Student: The target is the fructose-specific EIIA component of the Bacillus subtilis PTS system: MISVIISGHGDFPIALKESSGMIFGEENNLIAVPFFKGEGIQTLQEKYHQALKDIPEEHEVLFLVDIFGGTPYNAAASFIAEDQRMDMAAGVNLPILLEVLSLREHLALKDLLNNLKAMSQQSFQVCSEHLEKVKTANQDTREDEL

The starting nanobody is: QVQLVESGGGLVQAGGSLRLSCAASGRITNFGVMGWYRQAPGKQRELVAAITSDGSTSYGDFVKGRFTISRGNAKNTVYLQMNSLSVEDTAVYYCAAILAPGPDFIPGNPDSYAYWGQGTQVTVSS

Co-folded model of the target and the binder:
């Protein structure tokens, strides 16, 4: 079983957790740890330490953070360096979080992260590109009429 | 258990030189940024120099070309060559590091660095 820590600047992790609850329902082992203005990396590491105390020792741990190389990232990296049960992904959004919640009950952490890499391009879509595909399909249908 | 260990501090006459070294120990040794801070009694820590893994450097304004930061071949060691020392350079010098500098990283903000050494005393006598 994989426990998840969401972190990021400001209310980002709190809001992301709440949003996932609207779609996926309330989940155990999903902890939001915000990084607020005026805090330093040491304060955030203390928050992570406290969150980790609430996680069963038999669980793997996935950090989902907002920005690669941001303070939440660098604070968590120190824990991951010392513990092979833990890993981290940066650039989390709601589609990625929902996918984690769906897959974590039957995948080990390494396999979960490999799946997320494979699917990450699908979480970003451009409306005009999709609309162009619909227009092109209609044009191909007219050509077939000839 | 990553540790940063400074060496090379000591007492030096004004106008003299010192070379500080910092070695990282533990599993992580290829840091994205390593650097030096200093703290004089009653003052806040201030950036002396920082160097990225690709060799880009930043210096505090007070350095004025007197100090040079460099990185060892193994990338787990950073050096600070300090020339033309004055009594105002008397301070504890700290090694600092961060794994990956991102958009909120500020070289001159101590709160941006995840790893710190215990410091080495530099004393410049008149």

Tutor: Every structure and binding effect here is computed, not measured.

Student: Numbering sequentially along each chain, does the binder change I28S/A100I weaken or strengthen binding?

Tutor: Neither; predicted binding is about steady, so the starting design remains our baseline. In CDR1, the small serine gives up I28's packing against target A81. In CDR3, I100 keeps alanine's contact with target F68 and its backbone hydrogen bond to N74, while also reaching G69 and Y73. The loss and gain may offset each other.

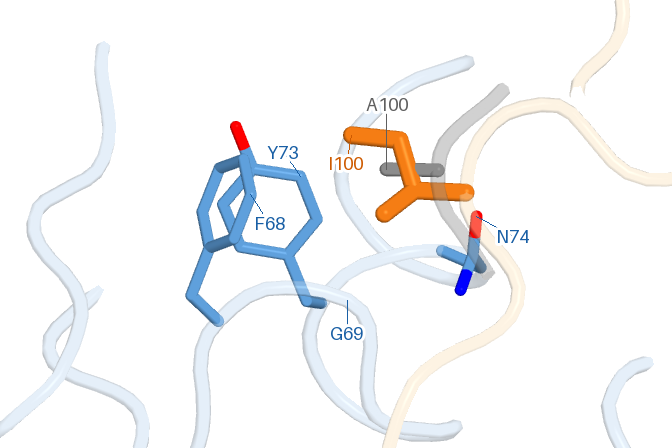
A100I beside target F68, G69, Y73 and N74, with the old side chain gray, the new one orange and target residues blue. These views use one predicted model apiece and draw its polar contacts as dashes; some don't hold up in repeat predictions, and the text doesn't count them.

Student: True or false: relative to the baseline, I28Y/G102I/Y115H would favor binding.

Tutor: False; it is predicted to disfavor binding heavily. In the baseline, binder I28 rests on target A81, binder Y115 on target S78, and G102 in CDR3 forms a backbone-to-backbone hydrogen bond with target G69. The variant has no reliable placement. A branched side chain may obstruct glycine's close approach, but any of the changes could be responsible.

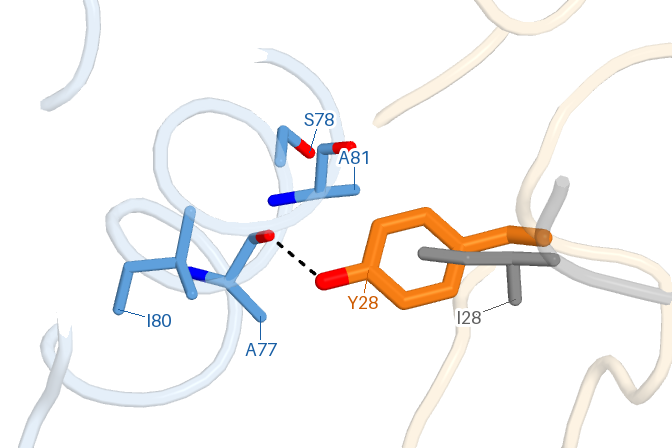
I28Y with target A77, S78, I80 and A81.

Student: Which direction does binding move with I98L/D111E?

Tutor: Sharply downward, in the prediction. These CDR3 residues originally lie against the target, I98 at its N74 and D111 at its G40. Leucine shifts a branch point and glutamate lengthens an acid, yet no dependable complex emerges. There are no new contacts to explain why such conservative changes cost so much.

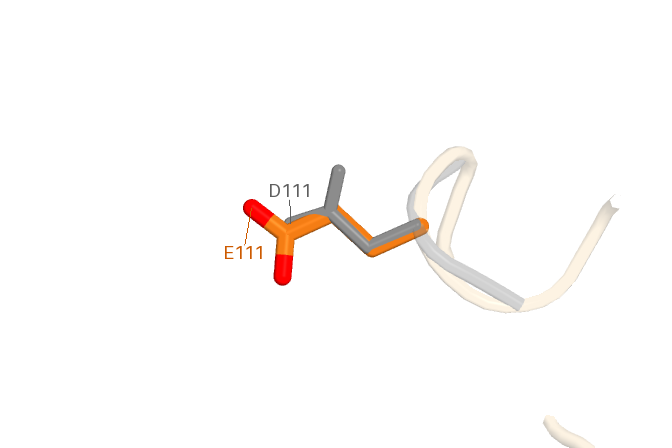
D111E, with the old binder laid onto the new pose and no target residue close enough to draw.

Student: Should I worry about what D104Q/D111L does to binding?

Tutor: Yes, binding is predicted to worsen greatly, with no trustworthy pose. D104 in CDR3 normally hydrogen bonds to target H9 and T71, including the T71 backbone, and sits against target G70. Glutamine is longer and neutral, so it may fit this polar site poorly. The leucine replacing binder D111 could also contribute.

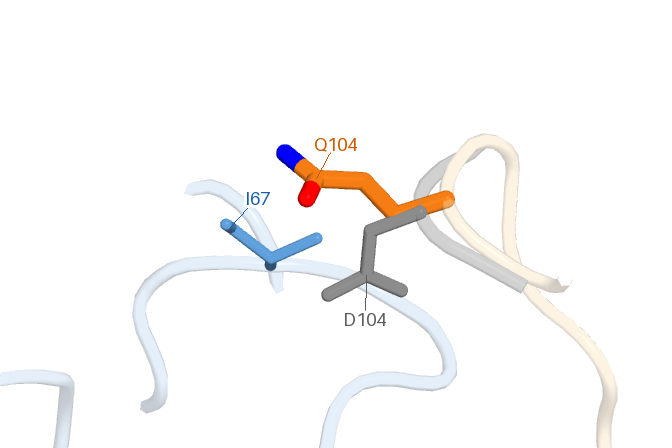
D104Q near target I67, with the old binder laid onto the new pose.

Student: How should I28F/P101L be ranked against the baseline?

Tutor: Above it in predicted binding, so both changes carry forward. Binder F28 keeps the contact with target A81, offering a broader nonpolar face to that helix residue. In CDR3, L101 grazes target F68 and G69, where proline grazed only G69. Nearby, binder L99 gains a backbone hydrogen bond to target N74, and binder A100 meets target Y73. Removing proline may let the loop settle, though neither change is tested alone.

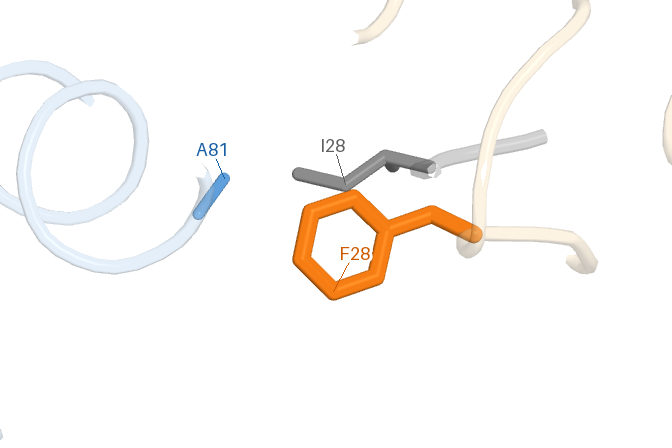
I28F beside target A81.

Student: Does D111M/Y113F weaken or strengthen binding?

Tutor: It weakens predicted binding. Binder M111 retains aspartate's packing at target G40 and its backbone bond with I41, and adds contact with target E39. Binder position 113, also in CDR3, only brushes target I41 with either ring. Binder Q1 loses its packing against target E82, but other contacts appear, so the contacts don't readily explain the decline.

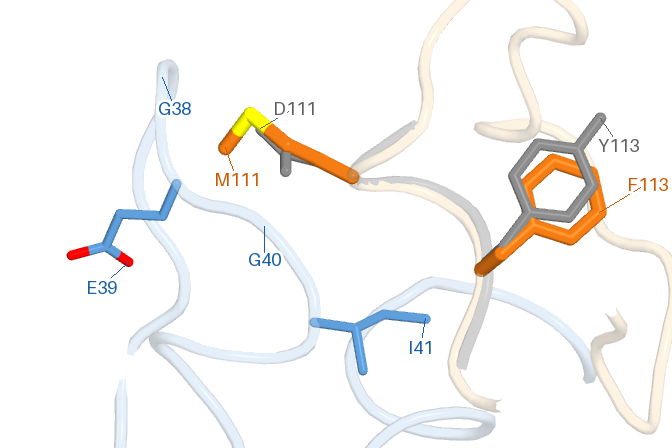
D111M/Y113F with target G38, E39, G40 and I41.

Student: True or false: L99H/S112M/A114T would favor binding over the baseline.

Tutor: True, as modelled, and this CDR3 variant becomes the baseline. Binder H99 keeps the backbone bond to target N74 and adds packing against A77; a flat, partly polar ring may suit that helix surface. Binder T114 sits against target I41, which alanine only skimmed, while M112, like serine, hardly engages the target. This round alone can't apportion the credit.

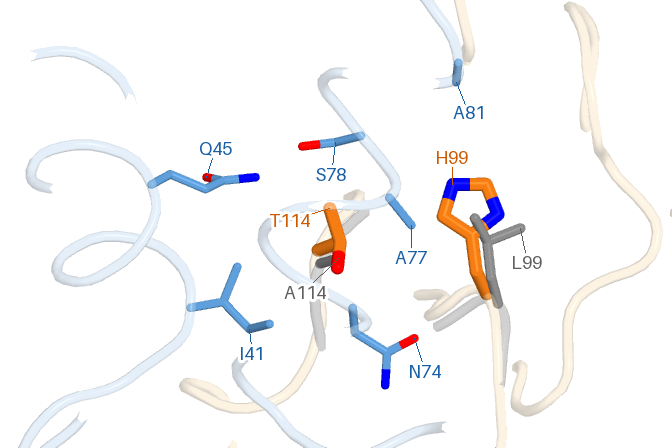
L99H/A114T with target I41, Q45, N74, A77, S78 and A81.

Student: Which way does binding move with H99Y/T114A?

Tutor: Hardly anywhere; it is predicted to stay flat, and the baseline stands. Tyrosine reproduces histidine's contacts with target N74 and A77, and alanine still meets target I41. Keeping those contacts may explain the tie, although binder framework residues Q1 and V2 lose their backbone bonds to target E82.

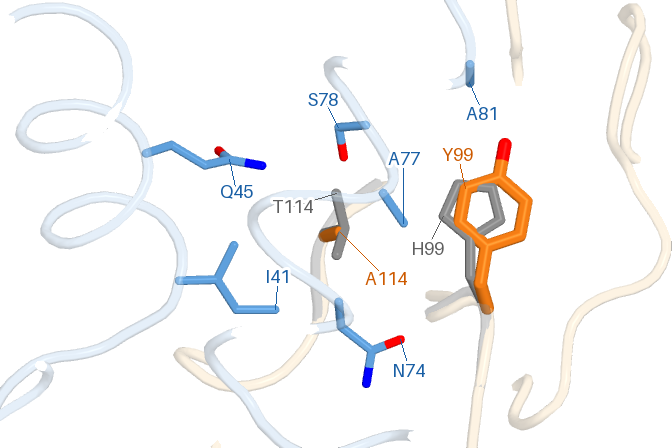
H99Y/T114A with target I41, Q45, N74, A77, S78 and A81.

Student: Should I worry about what M112S/T114A does to binding?

Tutor: No, it is expected to enhance binding slightly, and both reversions are kept. Binder S112 and A114 only skim target I41, giving up threonine's firmer contact, but binder D104 gains packing against target T71 and binder D111 returns to target G40. Smaller side chains may help the loop seat. L99H is now all that survives of L99H/S112M/A114T, which singles it out as the useful change.

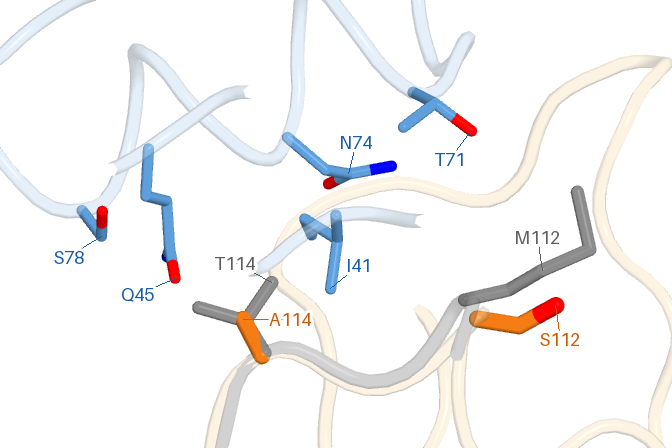
M112S/T114A with target I41, Q45, T71, N74 and S78.

Student: Where should H99L/L101P rank against the baseline?

Tutor: Far below it in predicted binding. Binder L99 loses histidine's backbone bond to target N74 and only grazes A77. Position 101 has little contact either way, but with proline back, binder A100 comes off target Y73. Leucine at 99 makes the N74 bond when 101 is also leucine, so I infer that proline's rigid backbone hampers its neighbors.

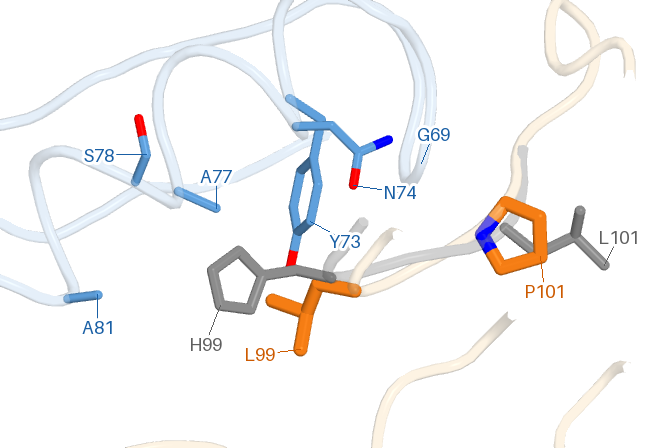
H99L/L101P with target G69, Y73, N74, A77, S78 and A81.

Student: Does G102Y/D104S/Y115L weaken or strengthen binding?

Tutor: It weakens predicted binding severely, leaving no credible pose. Tyrosine adds bulk where glycine bonds to target G69, serine may be too short to bridge target H9 and T71, and leucine replaces the ring lying on target S78. Each is a plausible cost, but they can't be separated.

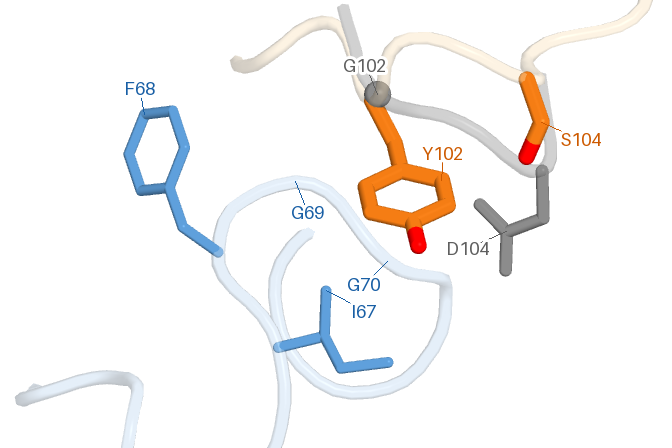
G102Y/D104S near target I67, F68, G69 and G70, with the old binder laid onto the new pose.

Student: True or false: R27T/G102Q/A114V would favor binding over the baseline.

Tutor: False; computed binding is much poorer, and the binder's placement is uncertain. In the baseline, R27 in CDR1 leans on target Q84, while binder A114 is marginal to the interface. Losing G102 again accompanies a collapse, now with a flexible polar replacement. That suggests little room beside target G69, though the other changes may matter.

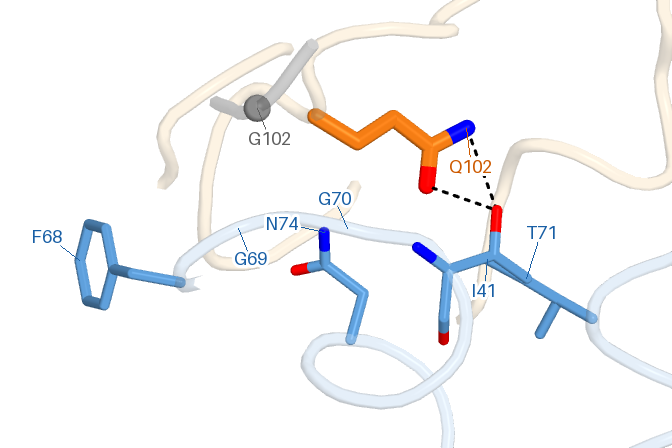
G102Q with target I41, F68, G69, G70, T71 and N74.

Student: Which direction does binding take with A100M/P103I?

Tutor: Steeply downward, by prediction. Binder M100 keeps alanine's contacts and adds target G69. However, I103 in CDR3 loses proline's hold on target I67, and binder H99 loses its backbone bond to target N74. Proline may help shape this turn, or methionine's length may displace the loop.

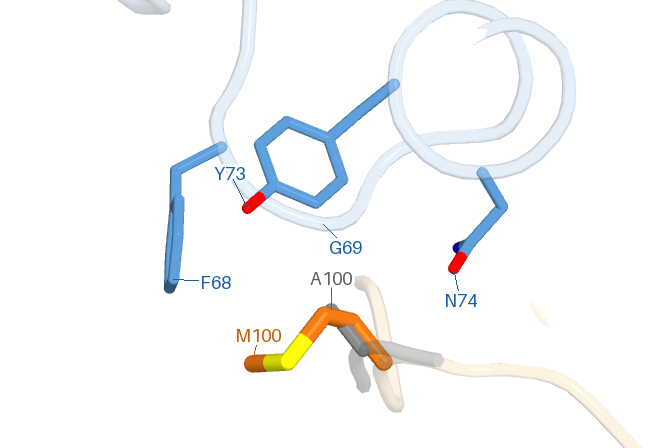
A100M with target F68, G69, Y73 and N74.

Student: Should I worry about what H99F/P103I/I106P does to binding?

Tutor: Yes, binding is predicted to worsen. Binder F99 touches target A77 and A81 but lacks the N74 bond. This time binder I103 lies along target I67, G69 and G70, taking over the G69 backbone bond from binder G102, while binder D104 loses packing at target G70 and T71. CDR3 position 106 has no stable contact before or after. The new contacts seem to come at the expense of a better arrangement.

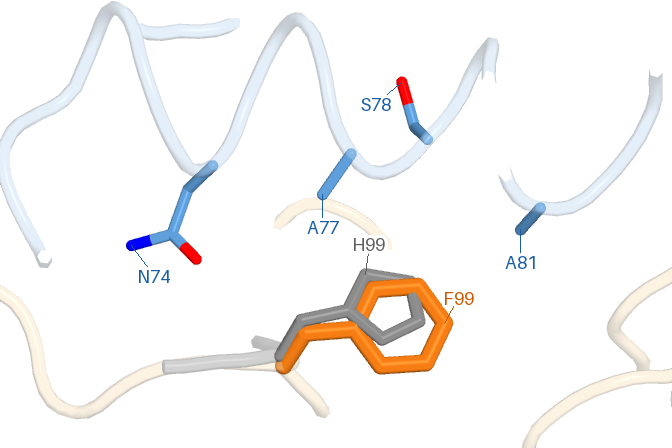
H99F with target N74, A77, S78 and A81.

Student: How should F28I/G102I be ranked against the baseline?

Tutor: Far below it in modelled binding, with no convincing complex. Isoleucine at binder position 28 already sits comfortably on target A81 in the starting design, so suspicion falls mainly on G102I. Having no side chain probably lets glycine bring its backbone up to target G69.

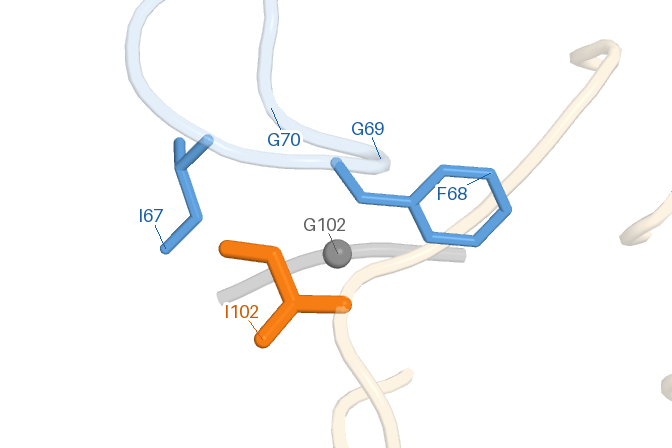
G102I with target I67, F68, G69 and G70.

Student: Does A100I/L101D weaken or strengthen binding?

Tutor: Neither; expected binding is about the same, so the baseline stays. Binder I100 adds packing at target G69, while D101 gives up leucine's faint contacts. Binder P103 and D104 gain packing, but binder H99 and G102 lose their backbone bonds to the target. These effects may balance, and position 101 apparently needn't be hydrophobic, at least alongside I100.

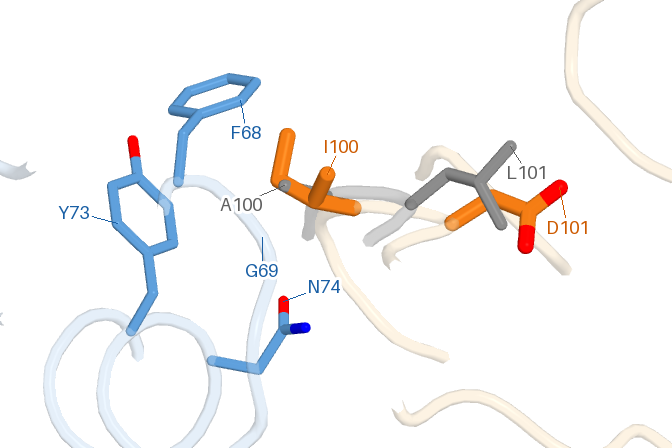
A100I/L101D with target F68, G69, Y73 and N74.

Student: True or false: relative to the baseline, H99Y/Y113L would favor binding.

Tutor: False; predicted binding is essentially unaffected, and neither change is kept. Binder Y99 preserves the contacts with target N74 and A77 and extends to A81, again suggesting that tyrosine can stand in for histidine. Binder L113 only brushes target I41, as tyrosine does, so that ring seems to contribute little directly.

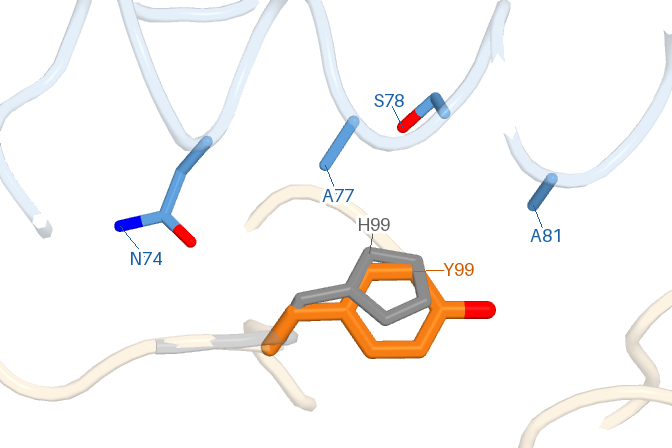
H99Y with target N74, A77, S78 and A81.

Student: Which way does binding move with A100Q/G102E?

Tutor: Far downward in the prediction, without a reliable pose. Glutamine puts a long polar group where alanine meets target F68 and Y73, and glutamate brings bulk and charge to the close approach at target G69. Either could be hard to accommodate.

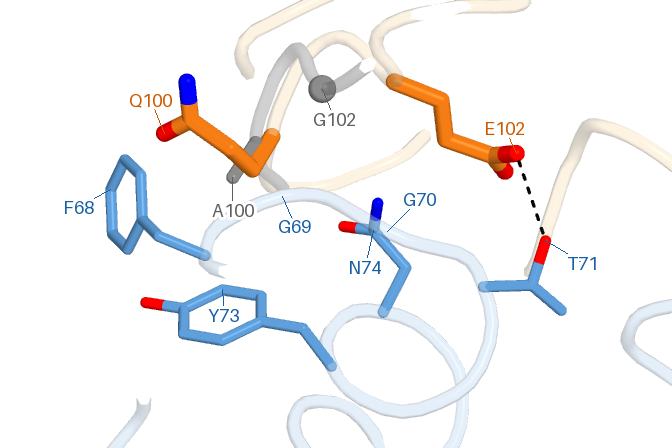
A100Q/G102E with target F68, G69, G70, T71, Y73 and N74.

Student: Which design comes out best overall?

Tutor: The one carrying I28F/L99H/P101L. Its predicted binding is far better than the starting design's, and its interface is modelled with moderate confidence: QVQLVESGGGLVQAGGSLRLSCAASGRFTNFGVMGWYRQAPGKQRELVAAITSDGSTSYGDFVKGRFTISRGNAKNTVYLQMNSLSVEDTAVYYCAAIHALGPDFIPGNPDSYAYWGQGTQVTVSS

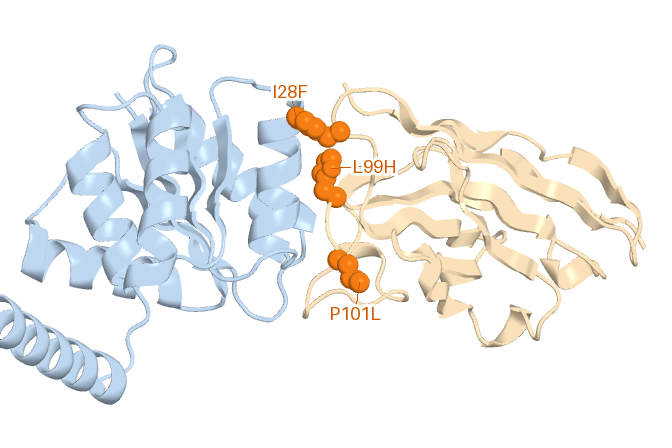
The whole final complex, with the target pale blue, the binder pale orange and side chains that differ from the start as orange spheres.

Student: So what does this target want from a binder?

Tutor: The predictions favor a CDR3 fitted closely to the target's I67 to G70 loop and the helix that follows. On the binder, that means I98 against target N74, a ring with a polar group at 99, histidine or tyrosine, against target A77, and a nonpolar residue at 100, alanine or possibly isoleucine, against target F68 and Y73. Leucine at 101 seems useful mainly because it replaces proline.

They also favor keeping binder G102 beside target G69, binder P103 on target I67, and binder D104 bonded to target H9 and T71. Around that core, binder F28, D111 and Y115 meet target A81, G40 and S78 respectively, and small residues suffice at 112 and 114.

The predictions argue against proline at 101 and against replacing binder G102, P103, D104 or D111. Every variant that makes such a change fares worse, though always with other changes alongside. Extra packing alone is no assurance of better predicted binding.